# Tuning a minibinder against RNA pyrophosphohydrolase

Target, RNA pyrophosphohydrolase (possibly one domain of it): MKKGIDYPGVTVVFMCHDGEGNFLLHKRSNQCRDEHGRWDAGGGGLDFGIGVVETLKKEITEEFSTDVLDHKFLGYRDVHREHEGNKTHWISLDFLVCVDRNKVVNNEPHKFDEMGWFKWGRIPRTKTFSVP

Starting 86-residue minibinder: PEYEKFLEEVRNELLEAKEKGFSTDVLQILVWLAKIGLKEELEKLESEEEKKQLKKKFREMKEEVEEKYPEFKEIFESYGFDKLLS

Backbone model:
Amino acid sequence: MKKGIDYPGVTVVFMCHDGEGNFLLHKRSNQCRDEHGRWDAGGGGLDFGIGVVETLKKEITEEFSTDVLDHKFLGYRDVHREHEGNKTHWISLDFLVCVDRNKVVNNEPHKFDEMGWFKWGRIPRTKTFSVP
Amino acid sequence: PEYEKFLEEVRNELLEAKEKGFSTDVLQILVWLAKIGLKEELEKLESEEEKKQLKKKFREMKEEVEEKYPEFKEIFESYGFDKLLS
């Protein structure tokens, strides 16, 4: 049975931010499955036996070689796409993730041509472990 | 009103995100953040009349964004904006 084809897959989608109003995207290369040349958030599918937060941390280590300083669950959505003639269905668990901007590296340079930091007025300006 | 700056920021940021070629997943997250921001602005208001005015203006901005970039229509629908703006 294939995840996302024979039954709904589960994935995390995350947008990293620096706690100072900037968020991190990476530009998809021509070697990506779809949306070539677009600026994208990070993500990855859950494997059997690995929890959601564990998967989130694993994917951030694999993509950016850094630690999750904090995470905020935003919600879930159904993602219906098509791949090689097969309809796919994934449940996406969406997160904001606070990282140390100075420790981020592009660990997947064949998939992502570059990283970029963008400003957004409503990105949290305090870390999730902020003092009251 | 103070929320006019919020509305202008959301409008411009969503339009810019589409024009810069942000992926569908990024657009979804930015709309989540806009929803959070709308809830925060609504909580600052004391009267139901002021809340209705903010909701009306947000809906007008949403419809403008959707008209220019129809992809946003499905994104807004998936996050329950119809209920929030009613």

The site lay across several target strands and loops. It included hydrophobic residues such as Met15, Phe23, Leu25, Trp39 and Trp120, along with charged ones such as Asp40, Arg77, Asp94 and Arg122. The binder met it mainly with its first two helices and the loop between them. All structures and binding effects here were computed; none were measured.

Each variant carried mutations in the parent sequence, meaning the best binder up to that point.

## Variant 1: Trp32 to Lys

Trp32, in the binder's second helix, rested against target Leu74 and Gly75. Mutating it to Lys was predicted to be advantageous, and this variant became the parent sequence.

The lysine still touched target Leu74, hydrogen bonded to the Gly75 backbone and formed a salt bridge with Asp94. These polar contacts probably outweighed its nearness to positively charged target Arg77 and a lost contact between binder Leu14 and target Trp120.

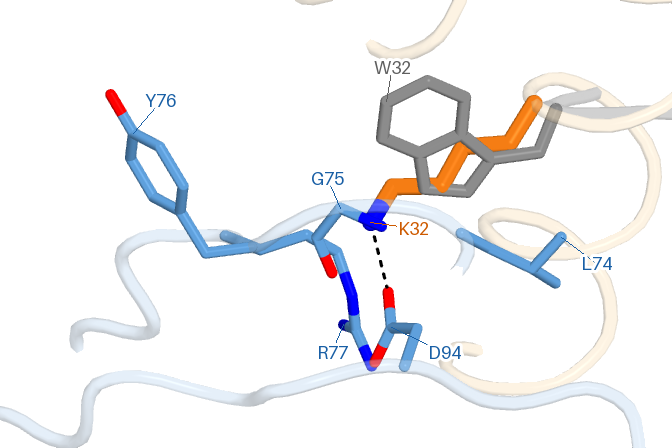
Binder Trp32 to Lys, with the old side chain gray, the new one orange, and target residues including Leu74, Gly75, Arg77 and Asp94 blue. Throughout, dashed lines are the polar contacts of just the one model drawn; a bond that most other predictions lack is treated as absent in the text.

## Variant 2: Ser23 to Lys, Asp25 to Trp

Ser23, in the binder's loop, hydrogen bonded to target Asp40, while Asp25 in the second helix formed salt bridges with target Arg77 and Arg81. The modelled interaction got much weaker, and both mutations were discarded.

Lys23 paired with target Glu35 and Asp40, and Trp25 lay against target Val13 and Ala41, but both arginine bridges vanished. That loss plausibly hurt, though neither mutation was tried alone.

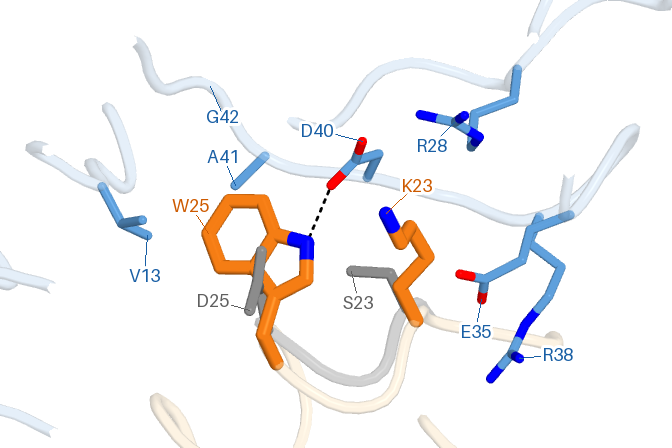
Ser23 to Lys and Asp25 to Trp, near target Val13, Glu35 and Asp40.

## Variant 3: Glu13 to Asp, Ile29 to Phe

Glu13, in the first helix, hydrogen bonded to target Trp120 and the Gly121 backbone; Ile29, in the second, touched target Met15 and Asp94. The pair was predicted to diminish binding and was dropped.

The shorter Asp13 lost both hydrogen bonds. Phe29 reached additional target residues, including Phe14 and Phe95, but its ring may have crowded the strands.

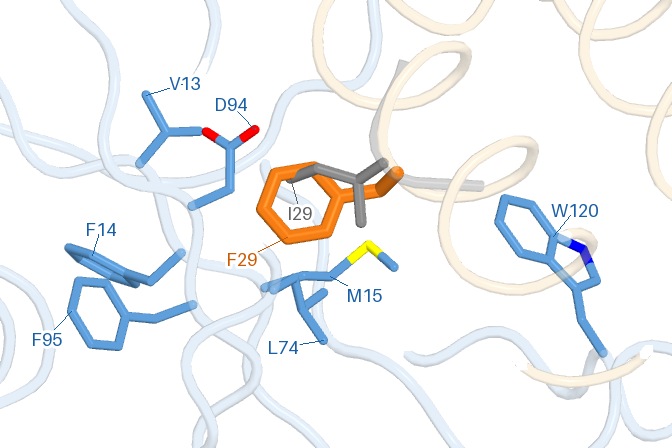
Ile29 to Phe, among target Phe14, Met15, Asp94 and Phe95.

## Variant 4: Phe22 to Ile, Ile36 to Phe

The binder's loop residue Phe22 nestled among target Phe23, Leu25, Trp39 and Phe118, whereas Ile36 in the second helix only grazed target Lys72 and Leu74. The modelled interface deteriorated, so the parent sequence stayed.

Ile22 reached only target Trp39 and Trp120. Phe36 settled against target Leu74, Thr128 and Phe129, perhaps too little to repay a poorly filled aromatic pocket.

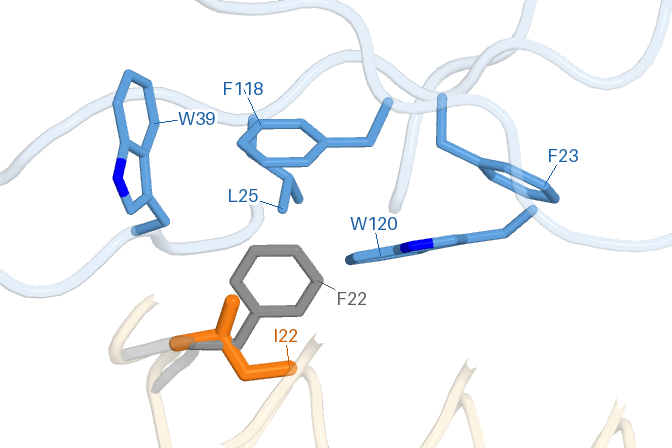
Phe22 to Ile, with target Phe23, Leu25, Trp39 and Phe118.

## Variant 5: Leu30 to Arg

Leu30, in the second helix, leaned on target Trp120. Arginine was predicted to be tolerated, but was not kept.

It preserved that contact, presumably because its long side chain could also lie along the indole ring. New contacts elsewhere, with target Pro124 and Val131, brought no net gain.

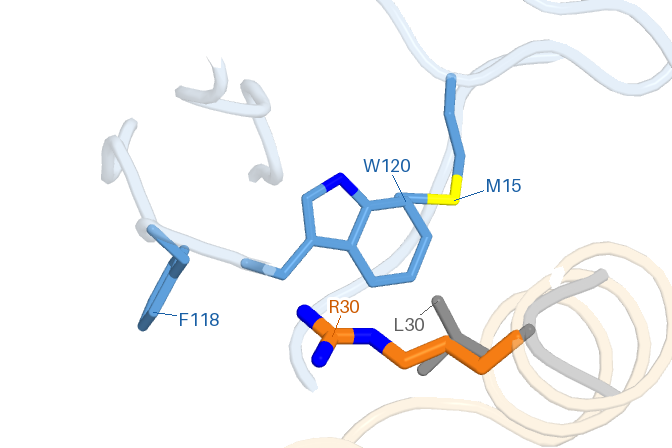
Leu30 to Arg, beside target Met15, Phe118 and Trp120.

## Variant 6: Leu33 to Lys

One helical turn along, Leu33 touched target Leu74 and Trp120. Lysine here was predicted to be damaging, and leucine remained.

Lys33 traded both partners for target Phe23, Pro124 and a hydrogen bond to the Arg122 backbone. A charged tip probably suited the original hydrophobic spot poorly.

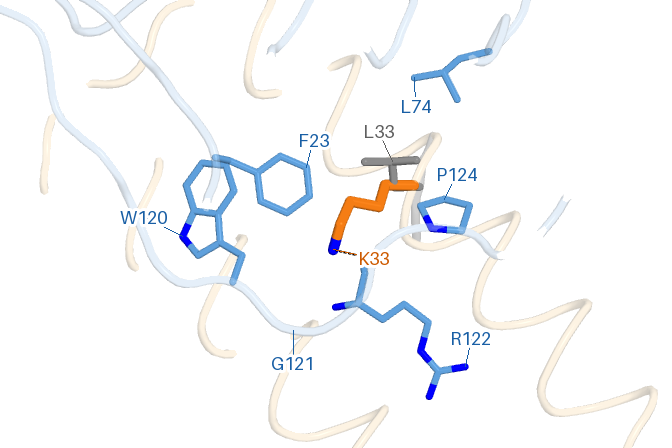
Leu33 to Lys, with target Leu74, Trp120, Arg122 and Pro124.

## Variant 7: Ile29 to Lys, Leu30 to Val

Ile29 sat against target Met15 and Asp94, and Leu30 against target Trp120. The modelled interface deteriorated sharply, and neither mutation was retained.

Val30 still touched target Trp120. Lys29 formed a salt bridge with target Asp94 while binder Lys32 lost its own. Placing a positive charge among target Val13, Phe14 and Met15, close to Arg77, was a likely cost.

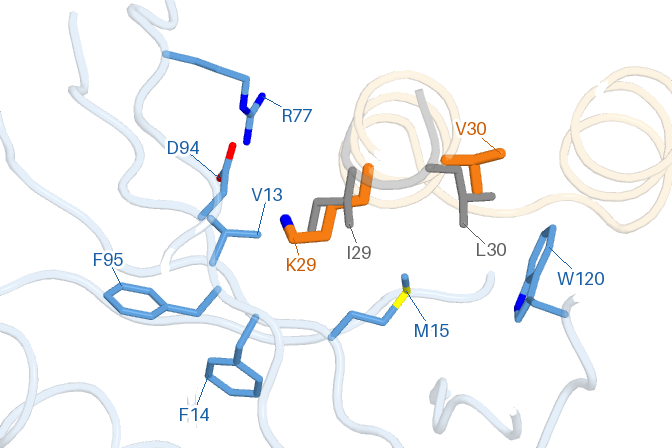
Ile29 to Lys and Leu30 to Val, near target Met15, Arg77, Asp94 and Trp120.

## Variant 8: Glu41 to Asp

Glu41, in the second helix, formed a salt bridge with target Arg122. Predicted binding was essentially unchanged with Asp, and the parent sequence stood.

The bridge survived, suggesting that either acid could reach the flexible arginine.

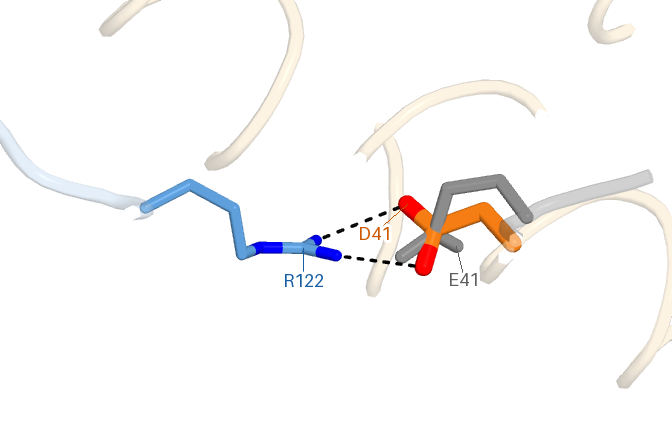
Glu41 to Asp, beside target Arg122.

## Variant 9: Ser23 to Thr, Leu33 to Tyr

Ser23 hydrogen bonded to target Trp39 and Asp40, and Leu33 contacted target Leu74 and Trp120. The modelled interaction got weaker, and the variant was set aside.

Those contacts persisted, with Thr23 adding target Glu35 and Arg38 and Tyr33 adding target Pro124. Binder Lys32 lost its hydrogen bond to target Gly75, but the contacts gave no clear explanation.

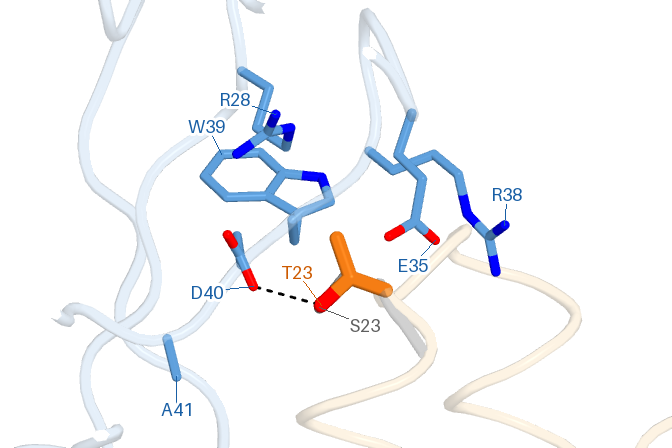
Ser23 to Thr, with target Glu35, Arg38, Trp39 and Asp40.

## Variant 10: Glu9 to Asn, Phe22 to Gln

Glu9, in the first helix, skimmed target Gly121 and Arg122, while Phe22 filled the aromatic pocket. Together the mutations were predicted to be damaging and were not kept.

Asn9 gained a hydrogen bond to the target's Arg122 backbone, but Gln22 lost target Trp39 and Phe118. A polar amide was probably a poor substitute for the ring.

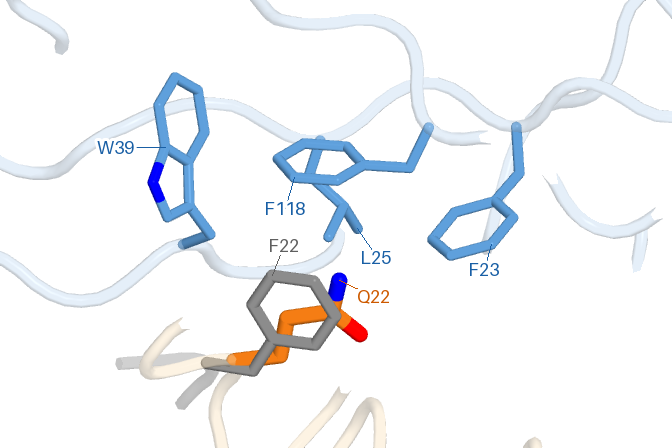
Phe22 to Gln, among target Phe23, Leu25, Trp39 and Phe118.

## Variant 11: Gln28 to Tyr, Tyr79 to Asp

Gln28, in the second helix, lay against target Arg77, which Tyr79 in the fourth helix only brushed. This combination was predicted to boost binding and became the parent sequence.

Tyr28 kept the arginine contact, and Asp79 had no lasting partner. Binder Lys32 now touched target Asp94 without a salt bridge, losing its Gly75 hydrogen bond but also its proximity to Arg77. An aromatic face against arginine may have helped, though neither mutation was isolated.

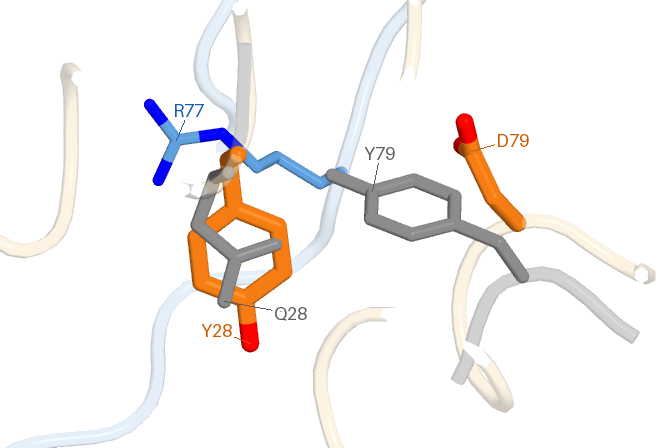
Gln28 to Tyr and Tyr79 to Asp, with target Arg77.

## Variant 12: Glu19 to Asn, Thr24 to Ile

Glu19, in the first helix, had no consistent target contact, and Thr24, starting the second, only glanced off target Arg38 and Arg81. The mutations were predicted to be tolerated but were not adopted.

Asn19 stayed free and Ile24 hardly reached target Glu35 and Arg81, which probably explained the indifference.

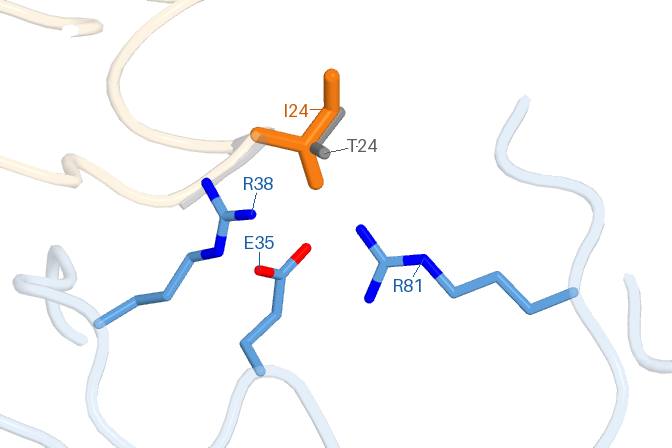
Thr24 to Ile, near target Glu35, Arg38 and Arg81.

## Variant 13: Leu30 to Thr, Asp79 to Tyr

Leu30 touched target Trp120, while Asp79 made no regular contact. The modelled interface improved, and both mutations were carried forward.

Thr30 stayed on target Trp120, and the restored Tyr79 lightly met target Arg77 and Asp94. Binder Lys32 left target Asp94 and hydrogen bonded to the Leu74 backbone. These small shifts did not clearly account for the gain.

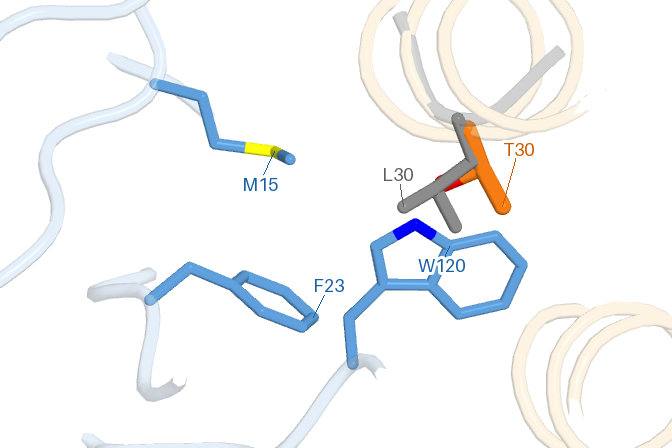
Leu30 to Thr, beside target Met15, Phe23 and Trp120.

## Variant 14: Val10 to Ala, Thr30 to Leu

Val10, in the first helix, had no stable target partner, and Thr30 rested on target Trp120. The modelled interaction stayed about as strong, so the parent sequence remained.

Leu30 touched target Phe23 and Trp120; binder Leu14 and, faintly, Ala10 also met that tryptophan. This hinted that threonine had not driven the previous gain, although Ala10 could have masked a difference.

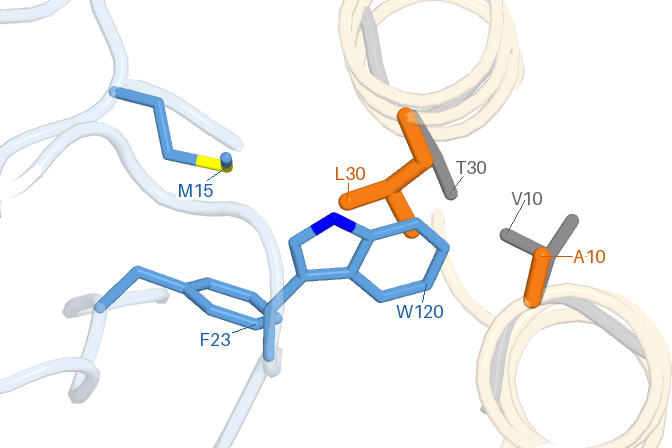
Thr30 to Leu and Val10 to Ala, with target Met15, Phe23 and Trp120.

## Variant 15: Phe22 to Tyr, Ser23 to Gly

Phe22 occupied the aromatic pocket, and Ser23 hydrogen bonded to target Asp40. Changing both was predicted to diminish binding, and the variant was dropped.

Tyr22 lost target Phe23 and Phe118. Gly23 kept the backbone hydrogen bond with target Trp39 but lost Asp40. An awkward hydroxyl, the missing serine bond or a floppier loop could each have contributed.

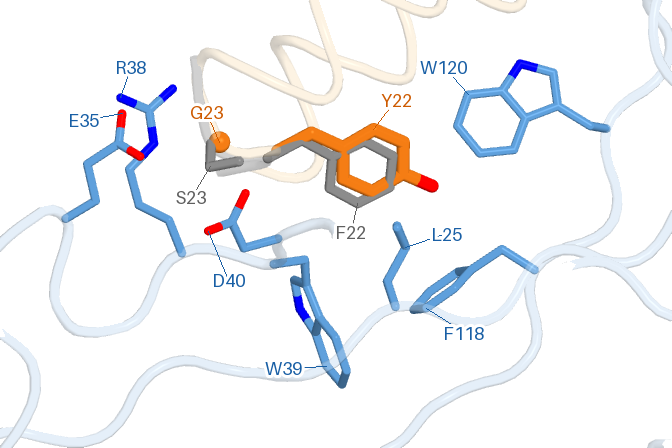
Phe22 to Tyr and Ser23 to Gly, near target Leu25, Trp39, Asp40 and Phe118.

## Variant 16: Glu13 to Leu

Glu13 touched target Trp120 and hydrogen bonded to the Gly121 backbone. Leucine was predicted to be neutral and was not retained.

It lay against target Phe23 and Trp120, while binder Phe6 lost target Arg122. Hydrophobic contact apparently compensated for the missing hydrogen bond.

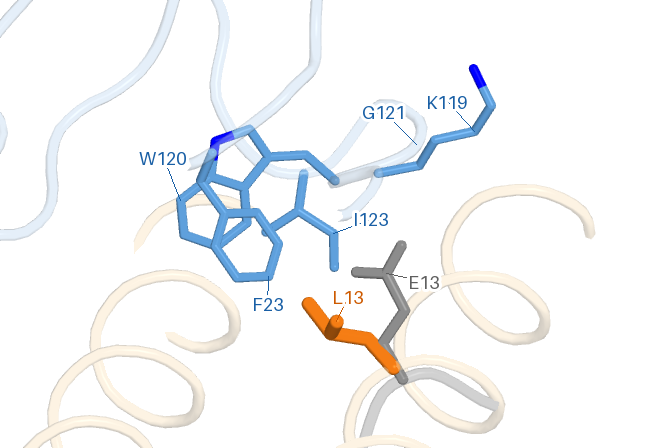
Glu13 to Leu, beside target Phe23, Trp120 and Gly121.

## The resulting design and its lessons

Variant 13 was the best overall. It differed from the start by Gln28 to Tyr, Leu30 to Thr and Trp32 to Lys, with much stronger predicted binding and a confidently modelled interface.

Final sequence: PEYEKFLEEVRNELLEAKEKGFSTDVLYITVKLAKIGLKEELEKLESEEEKKQLKKKFREMKEEVEEKYPEFKEIFESYGFDKLLS

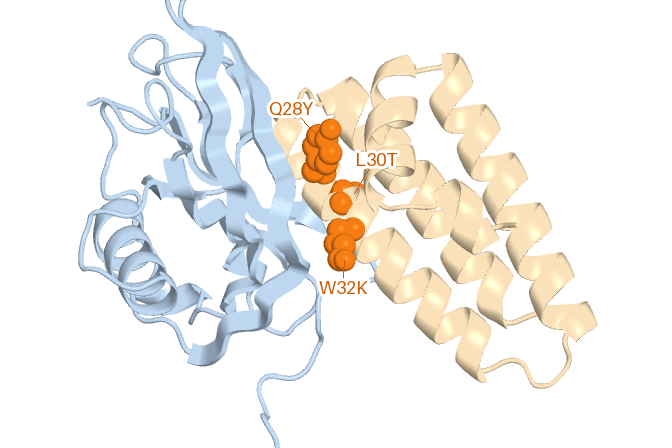
The final complex, with the target pale blue, the binder pale orange and side chains that differ from the start as orange spheres.

The predictions favored a binder loop with Phe22 among target Phe23, Leu25, Trp39 and Phe118, flanked by Gly21 and Ser23 pairing with the target's Trp39 backbone. The small, polar serine also engaged target Asp40. Every variant changing position 22 or 23 fared worse, though each carried two mutations.

Along the binder's second helix, they favored acidic Asp25 facing target Arg77 and Arg81, aliphatic Ile29 against target Met15, and Leu33 against target Trp120. Lysine outperformed tryptophan at position 32, where it could hydrogen bond to the target backbone, and Tyr28 against target Arg77 was a plausible contributor.

Binder positions 13, 30 and 41 accepted some variety. The models argued against lysine at 33 and, less certainly because the mutations were paired, against charge at 29, aromatic bulk at 29 or 33, and removing the acid at 25.